Mutating an antibody Fv against a Clp ATPase C-terminal domain-containing protein

A phenylalanine in a loop stood out at the largely polar site studied on this Clp ATPase C-terminal domain-containing protein. All structures and binding changes described here were computed predictions, not experimental observations.

Target sequence: MDKVARAFRPEFLNRIDETIIFNPLGREELKEIANLMLNELEERLKQKDIVLDVSDDAVNVLCSEGYDPANGARPLKRAIERLIAEPLGEMILEGEIKQGDRVSVDADDKNLITFRNNGFVRKKCS

Starting Fv: VH: EVQLVESGGVLVKPGGSLKLSCAASGFFFNRSVMSWVRQTPEKRLEWVATIFRVDGETYYTDDVKGRFTVSRDNARNNLFLQMSHLRSEDTGIYYCSRLSETIGFQFWGRGTTLTVSS VL: DIQMTQSPTSLSVSVGETVTITCRISENVNDYVAWYQQKEGKSPQLLVYAADNLADGVPSRFSGSGSGTQYSLKINSLQSEDFGNYYCQHIYDVPGTFGGGTKVEIK

The two are predicted to dock like this:
Amino acid sequence: MDKVARAFRPEFLNRIDETIIFNPLGREELKEIANLMLNELEERLKQKDIVLDVSDDAVNVLCSEGYDPANGARPLKRAIERLIAEPLGEMILEGEIKQGDRVSVDADDKNLITFRNNGFVRKKCS
Amino acid sequence: EVQLVESGGVLVKPGGSLKLSCAASGFFFNRSVMSWVRQTPEKRLEWVATIFRVDGETYYTDDVKGRFTVSRDNARNNLFLQMSHLRSEDTGIYYCSRLSETIGFQFWGRGTTLTVSS
Amino acid sequence: DIQMTQSPTSLSVSVGETVTITCRISENVNDYVAWYQQKEGKSPQLLVYAADNLADGVPSRFSGSGSGTQYSLKINSLQSEDFGNYYCQHIYDVPGTFGGGTKVEIK
């Protein structure tokens, strides 16, 4: 619990938000910021032996949820926390995700974020 | 908005080599799982190869292991299939597709035709 | 390897008839099944994903159903533009395999 909760703390995301607060954000800029935030999350989890793999479809959903040009990157940061970090944390706490797992984060055509543990490629046994 | 354009398919003699290309646009290529799917003259669809977004892991159907190499250039949004030791059984239309692990192959290119014949 | 057995191999039907295509799978794929339509000279197009979800723009006369090891695609009141080849596919793991196809042609 404590390690996972600290891993998903918003301190990292807050530093990014502070960097960008001066500029109104367009949708193209928001997508690049989402990419940076997700890269850092993915790298942090990889250092803890969890591969997090967030697709382009998921990025599009996050950007739609977090698009508010008047408020900078804060709504995007909250979308990533709500739609990715919090559900992922719950799955780790409940034992659905363990060290060595790969978690794919994707979206369906109804704009719902989906999670697939040890998905598509990782389940092939030799 | 999503566009996938395959190229490079030609007539090649058995044992030959060929590189197929796919130009992609309209999405974050570097966050997409990309695949090659071929259609035989008998109209069967066969999954050929997949390259993943994290670590660039690659997977192949057994028939092509050791002969085909899938690769990507994320800077130019290009997917490639390097083929060697071509056989007549490799004849078909080769499609580039973006794979969604939730949906499947939602977007397909137009295909490029490879013929392996003497 | 997961085996996909698609039946029938071909159907000869008239406009307005109802068609059902079945895909039997050698193991449980947890509804990770897609259906594709391919018209002559065109690329395949997604019809159904996750067993029973229609892809955007697909007419409501198409429906998917099934679970576990057996899945079906149904075309109610077939239209002239529906003739072509149909394929099931699992995307449960790699390599995802396709069924052998079903040719639906005019009677």

Numbering is sequential along each chain. Antibody residues carry the prefix VH or VL, and unprefixed residues belong to the target. In the starting model, loops from both antibody chains surrounded that phenylalanine, F120, while CDR-H1 lay against a helix and CDR-H3 met several aspartates. Each mutant was built from and compared with the baseline, the best design up to that point.

The VH R31H mutation replaced a CDR-H1 arginine that formed a salt bridge with E42, hydrogen-bonded to N35, N39 and the V54 and D56 backbones, and rested against L38 and S55. The mutant ranked far worse and could not be placed reliably on the target. Histidine, shorter and mostly neutral, probably could not span those partners.

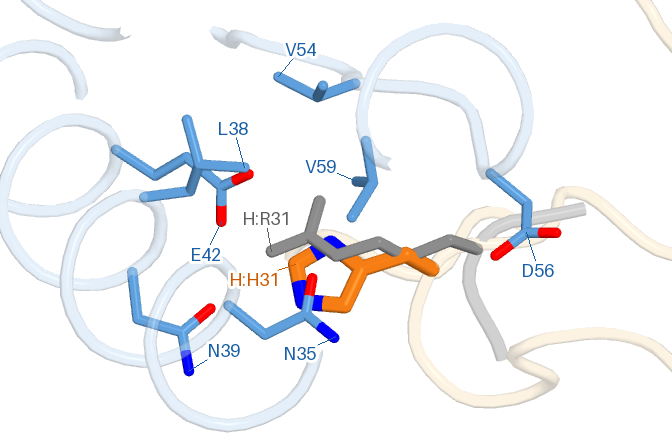
VH R31H is shown near N35, N39 and E42, with the old side chain gray, the new one orange and target residues blue. Throughout, dashed lines are the polar contacts of just the one model drawn; some don't hold up in repeat predictions, and the text doesn't count them.

VH R31H was next paired with VH E57Q, which neutralized a CDR-H2 glutamate salt-bridged to R102 and R122. The pair was predicted to impair binding severely, and its pose was uncertain. Since the histidine alone had been so costly, little could be learned about the glutamine.

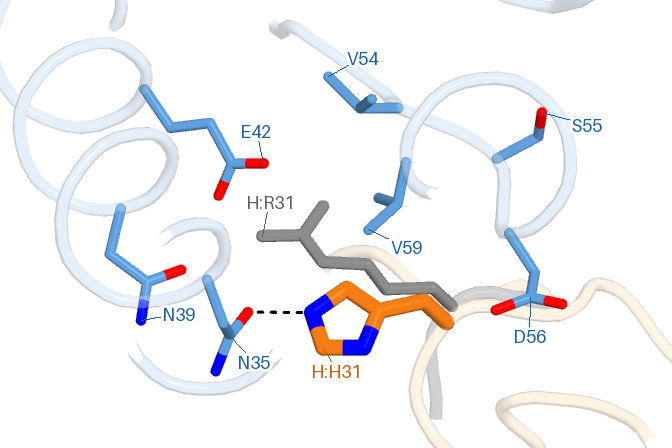
VH R31H in the double mutant is shown with N35, E42 and D56.

VL Y32T replaced a CDR-L1 tyrosine lying against R116, and VL V94A shortened a CDR-L3 valine that touched F120 and shared a backbone hydrogen bond with it. The mutant ranked about the same and was not kept. Threonine made no lasting contact, while alanine still touched F120 without the hydrogen bond. Neither larger side chain appeared essential.

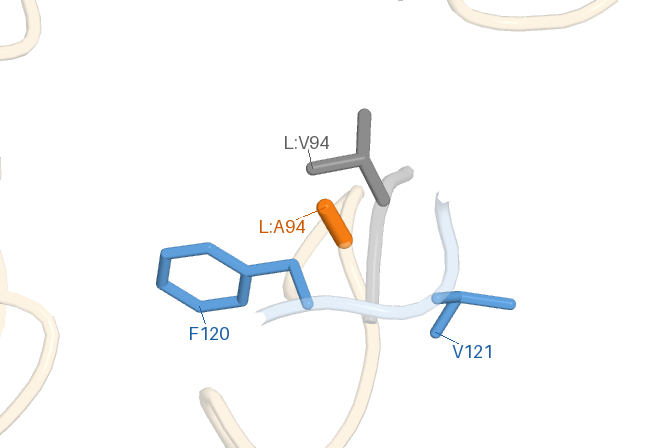
VL V94A is shown beside F120 and V121.

In CDR-H3, VH S100Y exchanged a serine hydrogen-bonded to D106 for tyrosine. This was predicted to impair binding greatly. No dependable pose emerged, perhaps because the ring was too bulky for the space beside D106.

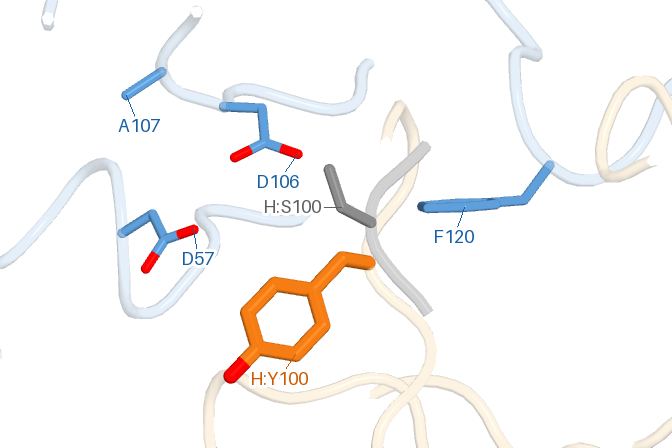
VH S100Y is shown with D57, D106 and A107.

VH F27P altered a CDR-H1 residue that grazed D56, and VH T102G removed a CDR-H3 side chain that touched D108 and hydrogen-bonded to T114. Together they ranked far worse, with no trustworthy pose. Proline restricts a backbone and glycine loosens it, so either loop might have changed shape.

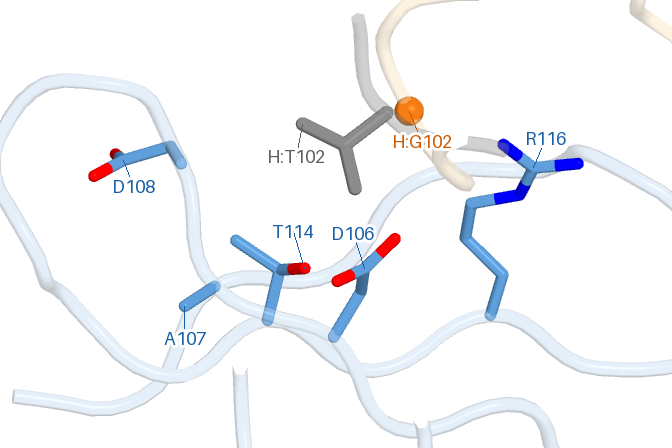
VH T102G is shown near D108 and T114.

VL D56S removed a CDR-L2 negative charge close to D109, while VL Y92I changed a CDR-L3 residue whose backbone bonded to R116. Predicted binding was essentially unchanged, and the baseline stayed. The serine hydrogen-bonded to D109, VH I103 gained contact with that aspartate, and the backbone bond to R116 survived. These contacts did not explain the lack of a gain.

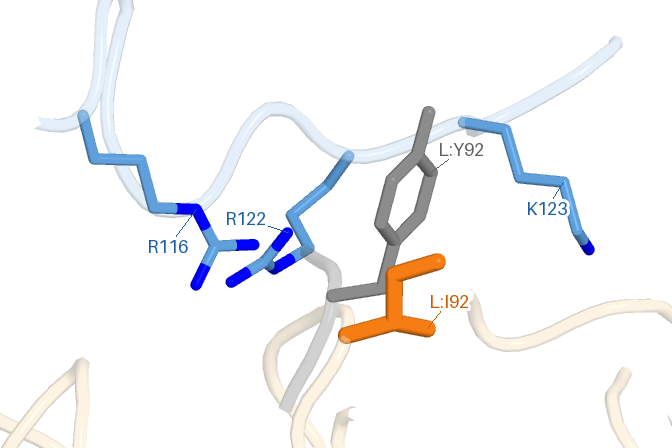
VL Y92I is shown with R116, R122 and K123.

VH F52Y added a hydroxyl to a CDR-H2 ring resting on F120 and V121, and VH T102L replaced the threonine beside D108 and T114. The mutant ranked worse, and its placement was unclear. Burying a new hydroxyl or losing the bond to T114 could have been responsible.

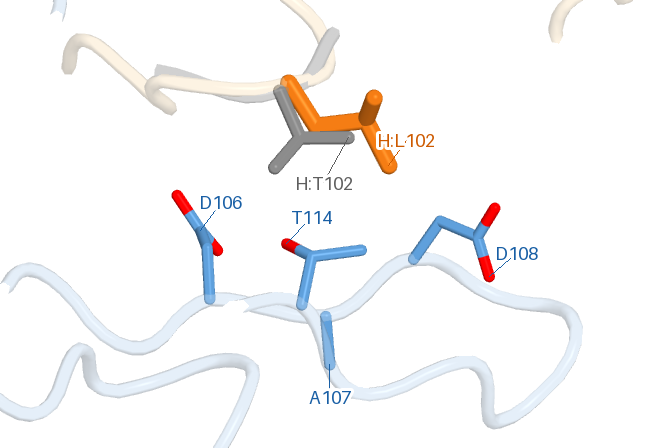
VH T102L is shown among D106, D108 and T114.

The framework mutation VL Y49P removed a tyrosine that touched and hydrogen-bonded to D109, and VL V94A again trimmed the valine on F120. This combination was predicted to improve binding and became the baseline. Both new residues touched the same partners without the hydrogen bonds, and VH T102 lost contact with D108. Such losses did not account for the gain, and neither mutation was tested alone.

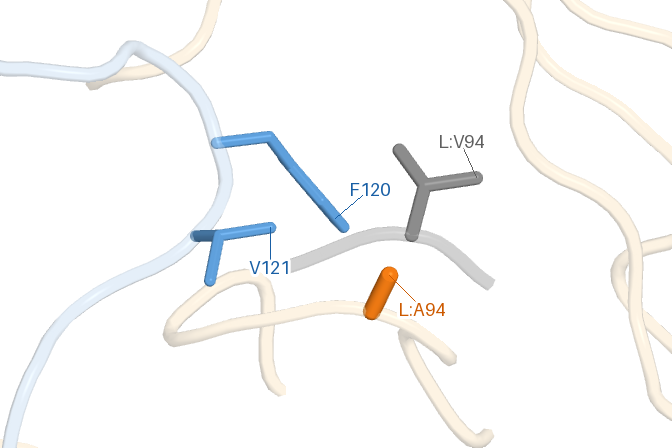
VL V94A, here made with VL Y49P, is shown against F120 and V121.

VH R31N shortened the arginine linking N35, N39 and E42, while VL I91D put a charge at a CDR-L3 position then in slight contact with R116 and F120. The result ranked far worse and gave no reliable pose. Asparagine lacked arginine's reach and charge, a likely cause, although a carboxylate beside F120 may also have hurt.

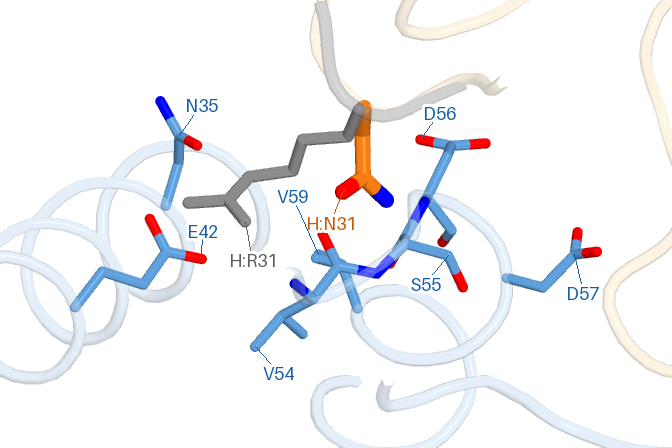
VH R31N is overlaid on the baseline pose near N35, E42 and D56.

VH S100N replaced a serine that by then only brushed D57, D106 and A107, and VL D93T changed a CDR-L3 aspartate at the fringe of F120. The mutant ranked better, and both mutations were carried forward. Asparagine lay against D106 and hydrogen-bonded to D57 and the A107 backbone, VH Q106 gained a bond to D57, and the threonine remained marginal. A compact amide plausibly fitted where tyrosine had not, though removing a negative charge near an acidic site might also have helped.

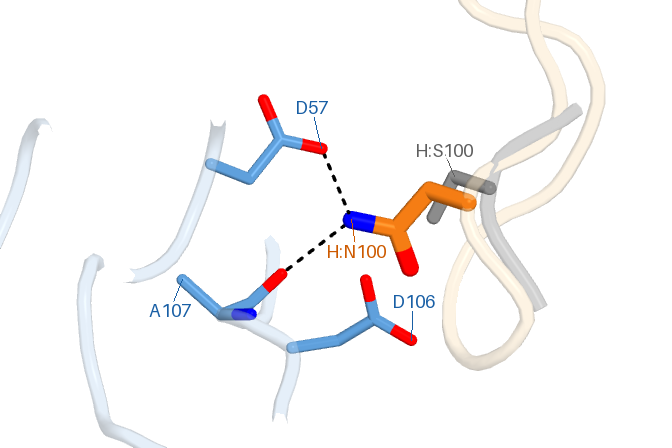
VH S100N is shown with D57, D106 and A107.

VH R31G deleted the side chain engaging N35, N39 and E42, and VL A94Y enlarged an alanine lightly touching F120. They were predicted to impair binding sharply. Glycine kept only the backbone bond to D56, and tyrosine met G119. The antibody shifted, parting VH F28 from K31, VH F52 from V121 and VH V54 from V51. This suggested that the arginine anchored the pose, though the added ring could have contributed to the shift.

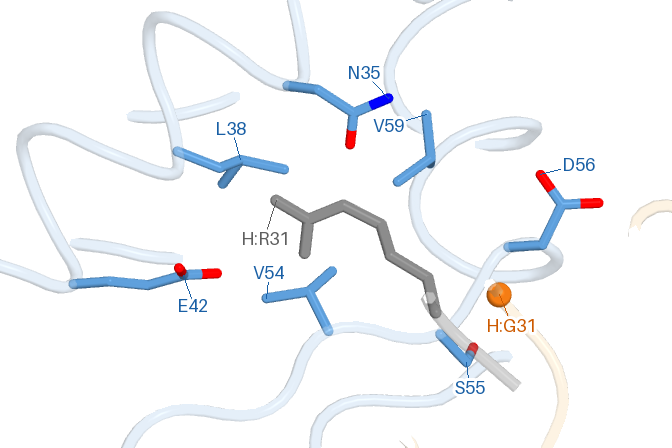
VH R31G is shown with N35, L38, E42 and D56.

VH R98N removed a CDR-H3 arginine salt-bridged to D56 and D57, and VL Y32I replaced the tyrosine on R116. This mutant ranked worse. Asparagine found no stable partner, isoleucine scarcely reached R116, VH V54 left V51, and VH E101 lost its backbone bond to D106. The missing salt bridges were the likelier cause, since an earlier mutant had tolerated losing VL Y32.

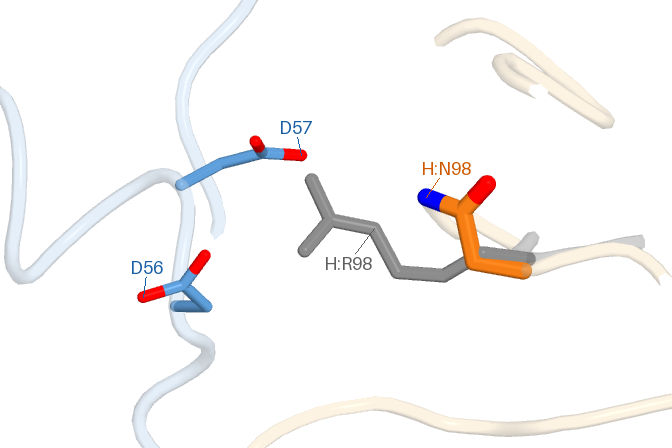
VH R98N is shown facing D56 and D57.

VH R31Y and VH N100Y put tyrosines in place of the arginine paired with E42 and the asparagine bonded to D57 and A107. The design ranked far worse, leaving no credible pose. As earlier results at both positions suggested, a neutral ring probably could not reproduce either polar network.

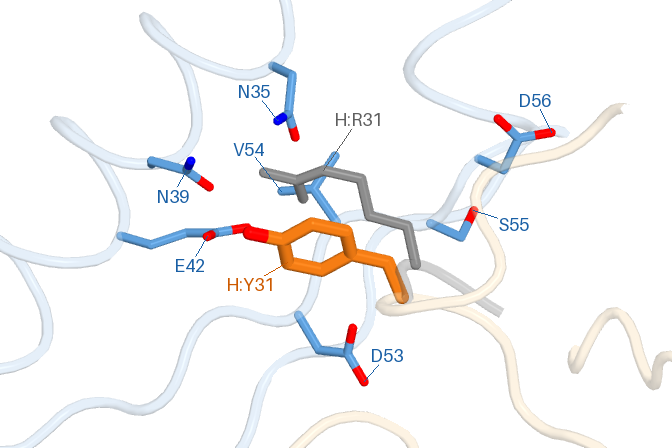
VH R31Y is overlaid on the baseline pose near N35, N39 and E42.

In CDR-H2, VH R53H replaced an arginine that formed salt bridges with E42 and D53. This single mutation was predicted to improve binding and joined the baseline. Histidine lay against D53 and hydrogen-bonded to it, VH D55 gained a salt bridge with R102, and VH T102 settled against T114. The smaller side chain may have let its neighbours sit closer to the target.

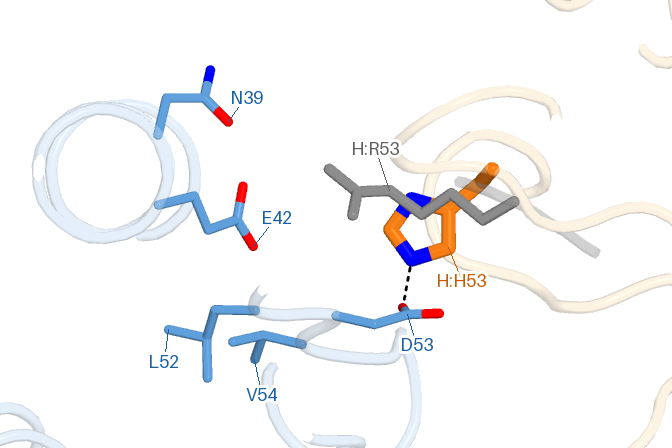
VH R53H is shown near E42 and D53.

VH E101P replaced a CDR-H3 glutamate that touched F120 and hydrogen-bonded to S104 and the F120 backbone, while its own backbone bonded to D106 and R116. Beside it, VH T102S trimmed the threonine on T114. The pair ranked worse. Proline kept only the R116 bond, serine bonded to T114 with less packing, and VL A94 lost a backbone bond to F120 that it had regained. Proline lacks both a carboxylate and a backbone NH, and the lost bonds apparently outweighed any relief of repulsion from D53 and D106.

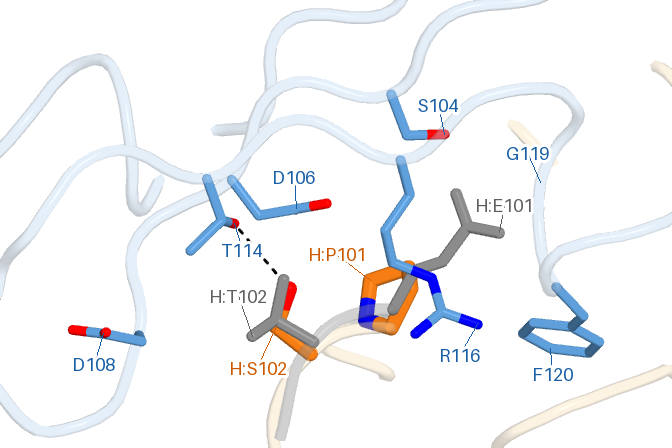
VH E101P and VH T102S are shown with S104, D106, T114, R116 and F120.

The best design carried VH R53H, VH S100N, VL Y49P, VL D93T and VL V94A. It ranked far better than the start, and its interface was modelled with confidence.

Final Fv: VH: EVQLVESGGVLVKPGGSLKLSCAASGFFFNRSVMSWVRQTPEKRLEWVATIFHVDGETYYTDDVKGRFTVSRDNARNNLFLQMSHLRSEDTGIYYCSRLNETIGFQFWGRGTTLTVSS VL: DIQMTQSPTSLSVSVGETVTITCRISENVNDYVAWYQQKEGKSPQLLVPAADNLADGVPSRFSGSGSGTQYSLKINSLQSEDFGNYYCQHIYTAPGTFGGGTKVEIK

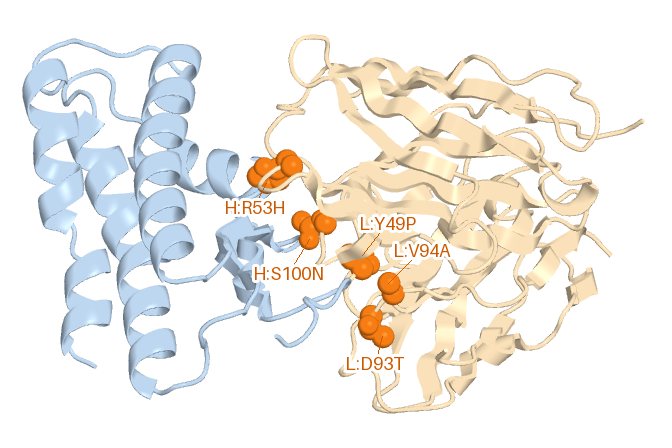
The final complex is shown with the target pale blue, the antibody pale orange and the mutated side chains as orange spheres.

Against this target, the predictions favored long, positive side chains at VH 31, reaching N35, N39 and E42, and probably at VH 98, facing D56 and D57. Every mutant lacking VH R31 ranked far worse. Yet an acidic partner did not always call for arginine: compact hydrogen-bonding residues were preferred at VH 53, with histidine beside D53, and apparently at VH 100, with asparagine between D57 and A107.

The favored design also kept glutamate at VH 101 and threonine at VH 102, and covered F120 and V121 with the hydrophobic or aromatic side chains of VH W47, VH F52, VH Y59, VH L99 and VL A94. VL positions 32, 92 and 94 seemed more permissive. The predictions argued against replacing VH R31 or placing a bulky ring at VH 100 and, less firmly because the mutations came in pairs, against proline at VH 101 or removing the hydroxyl at VH 102.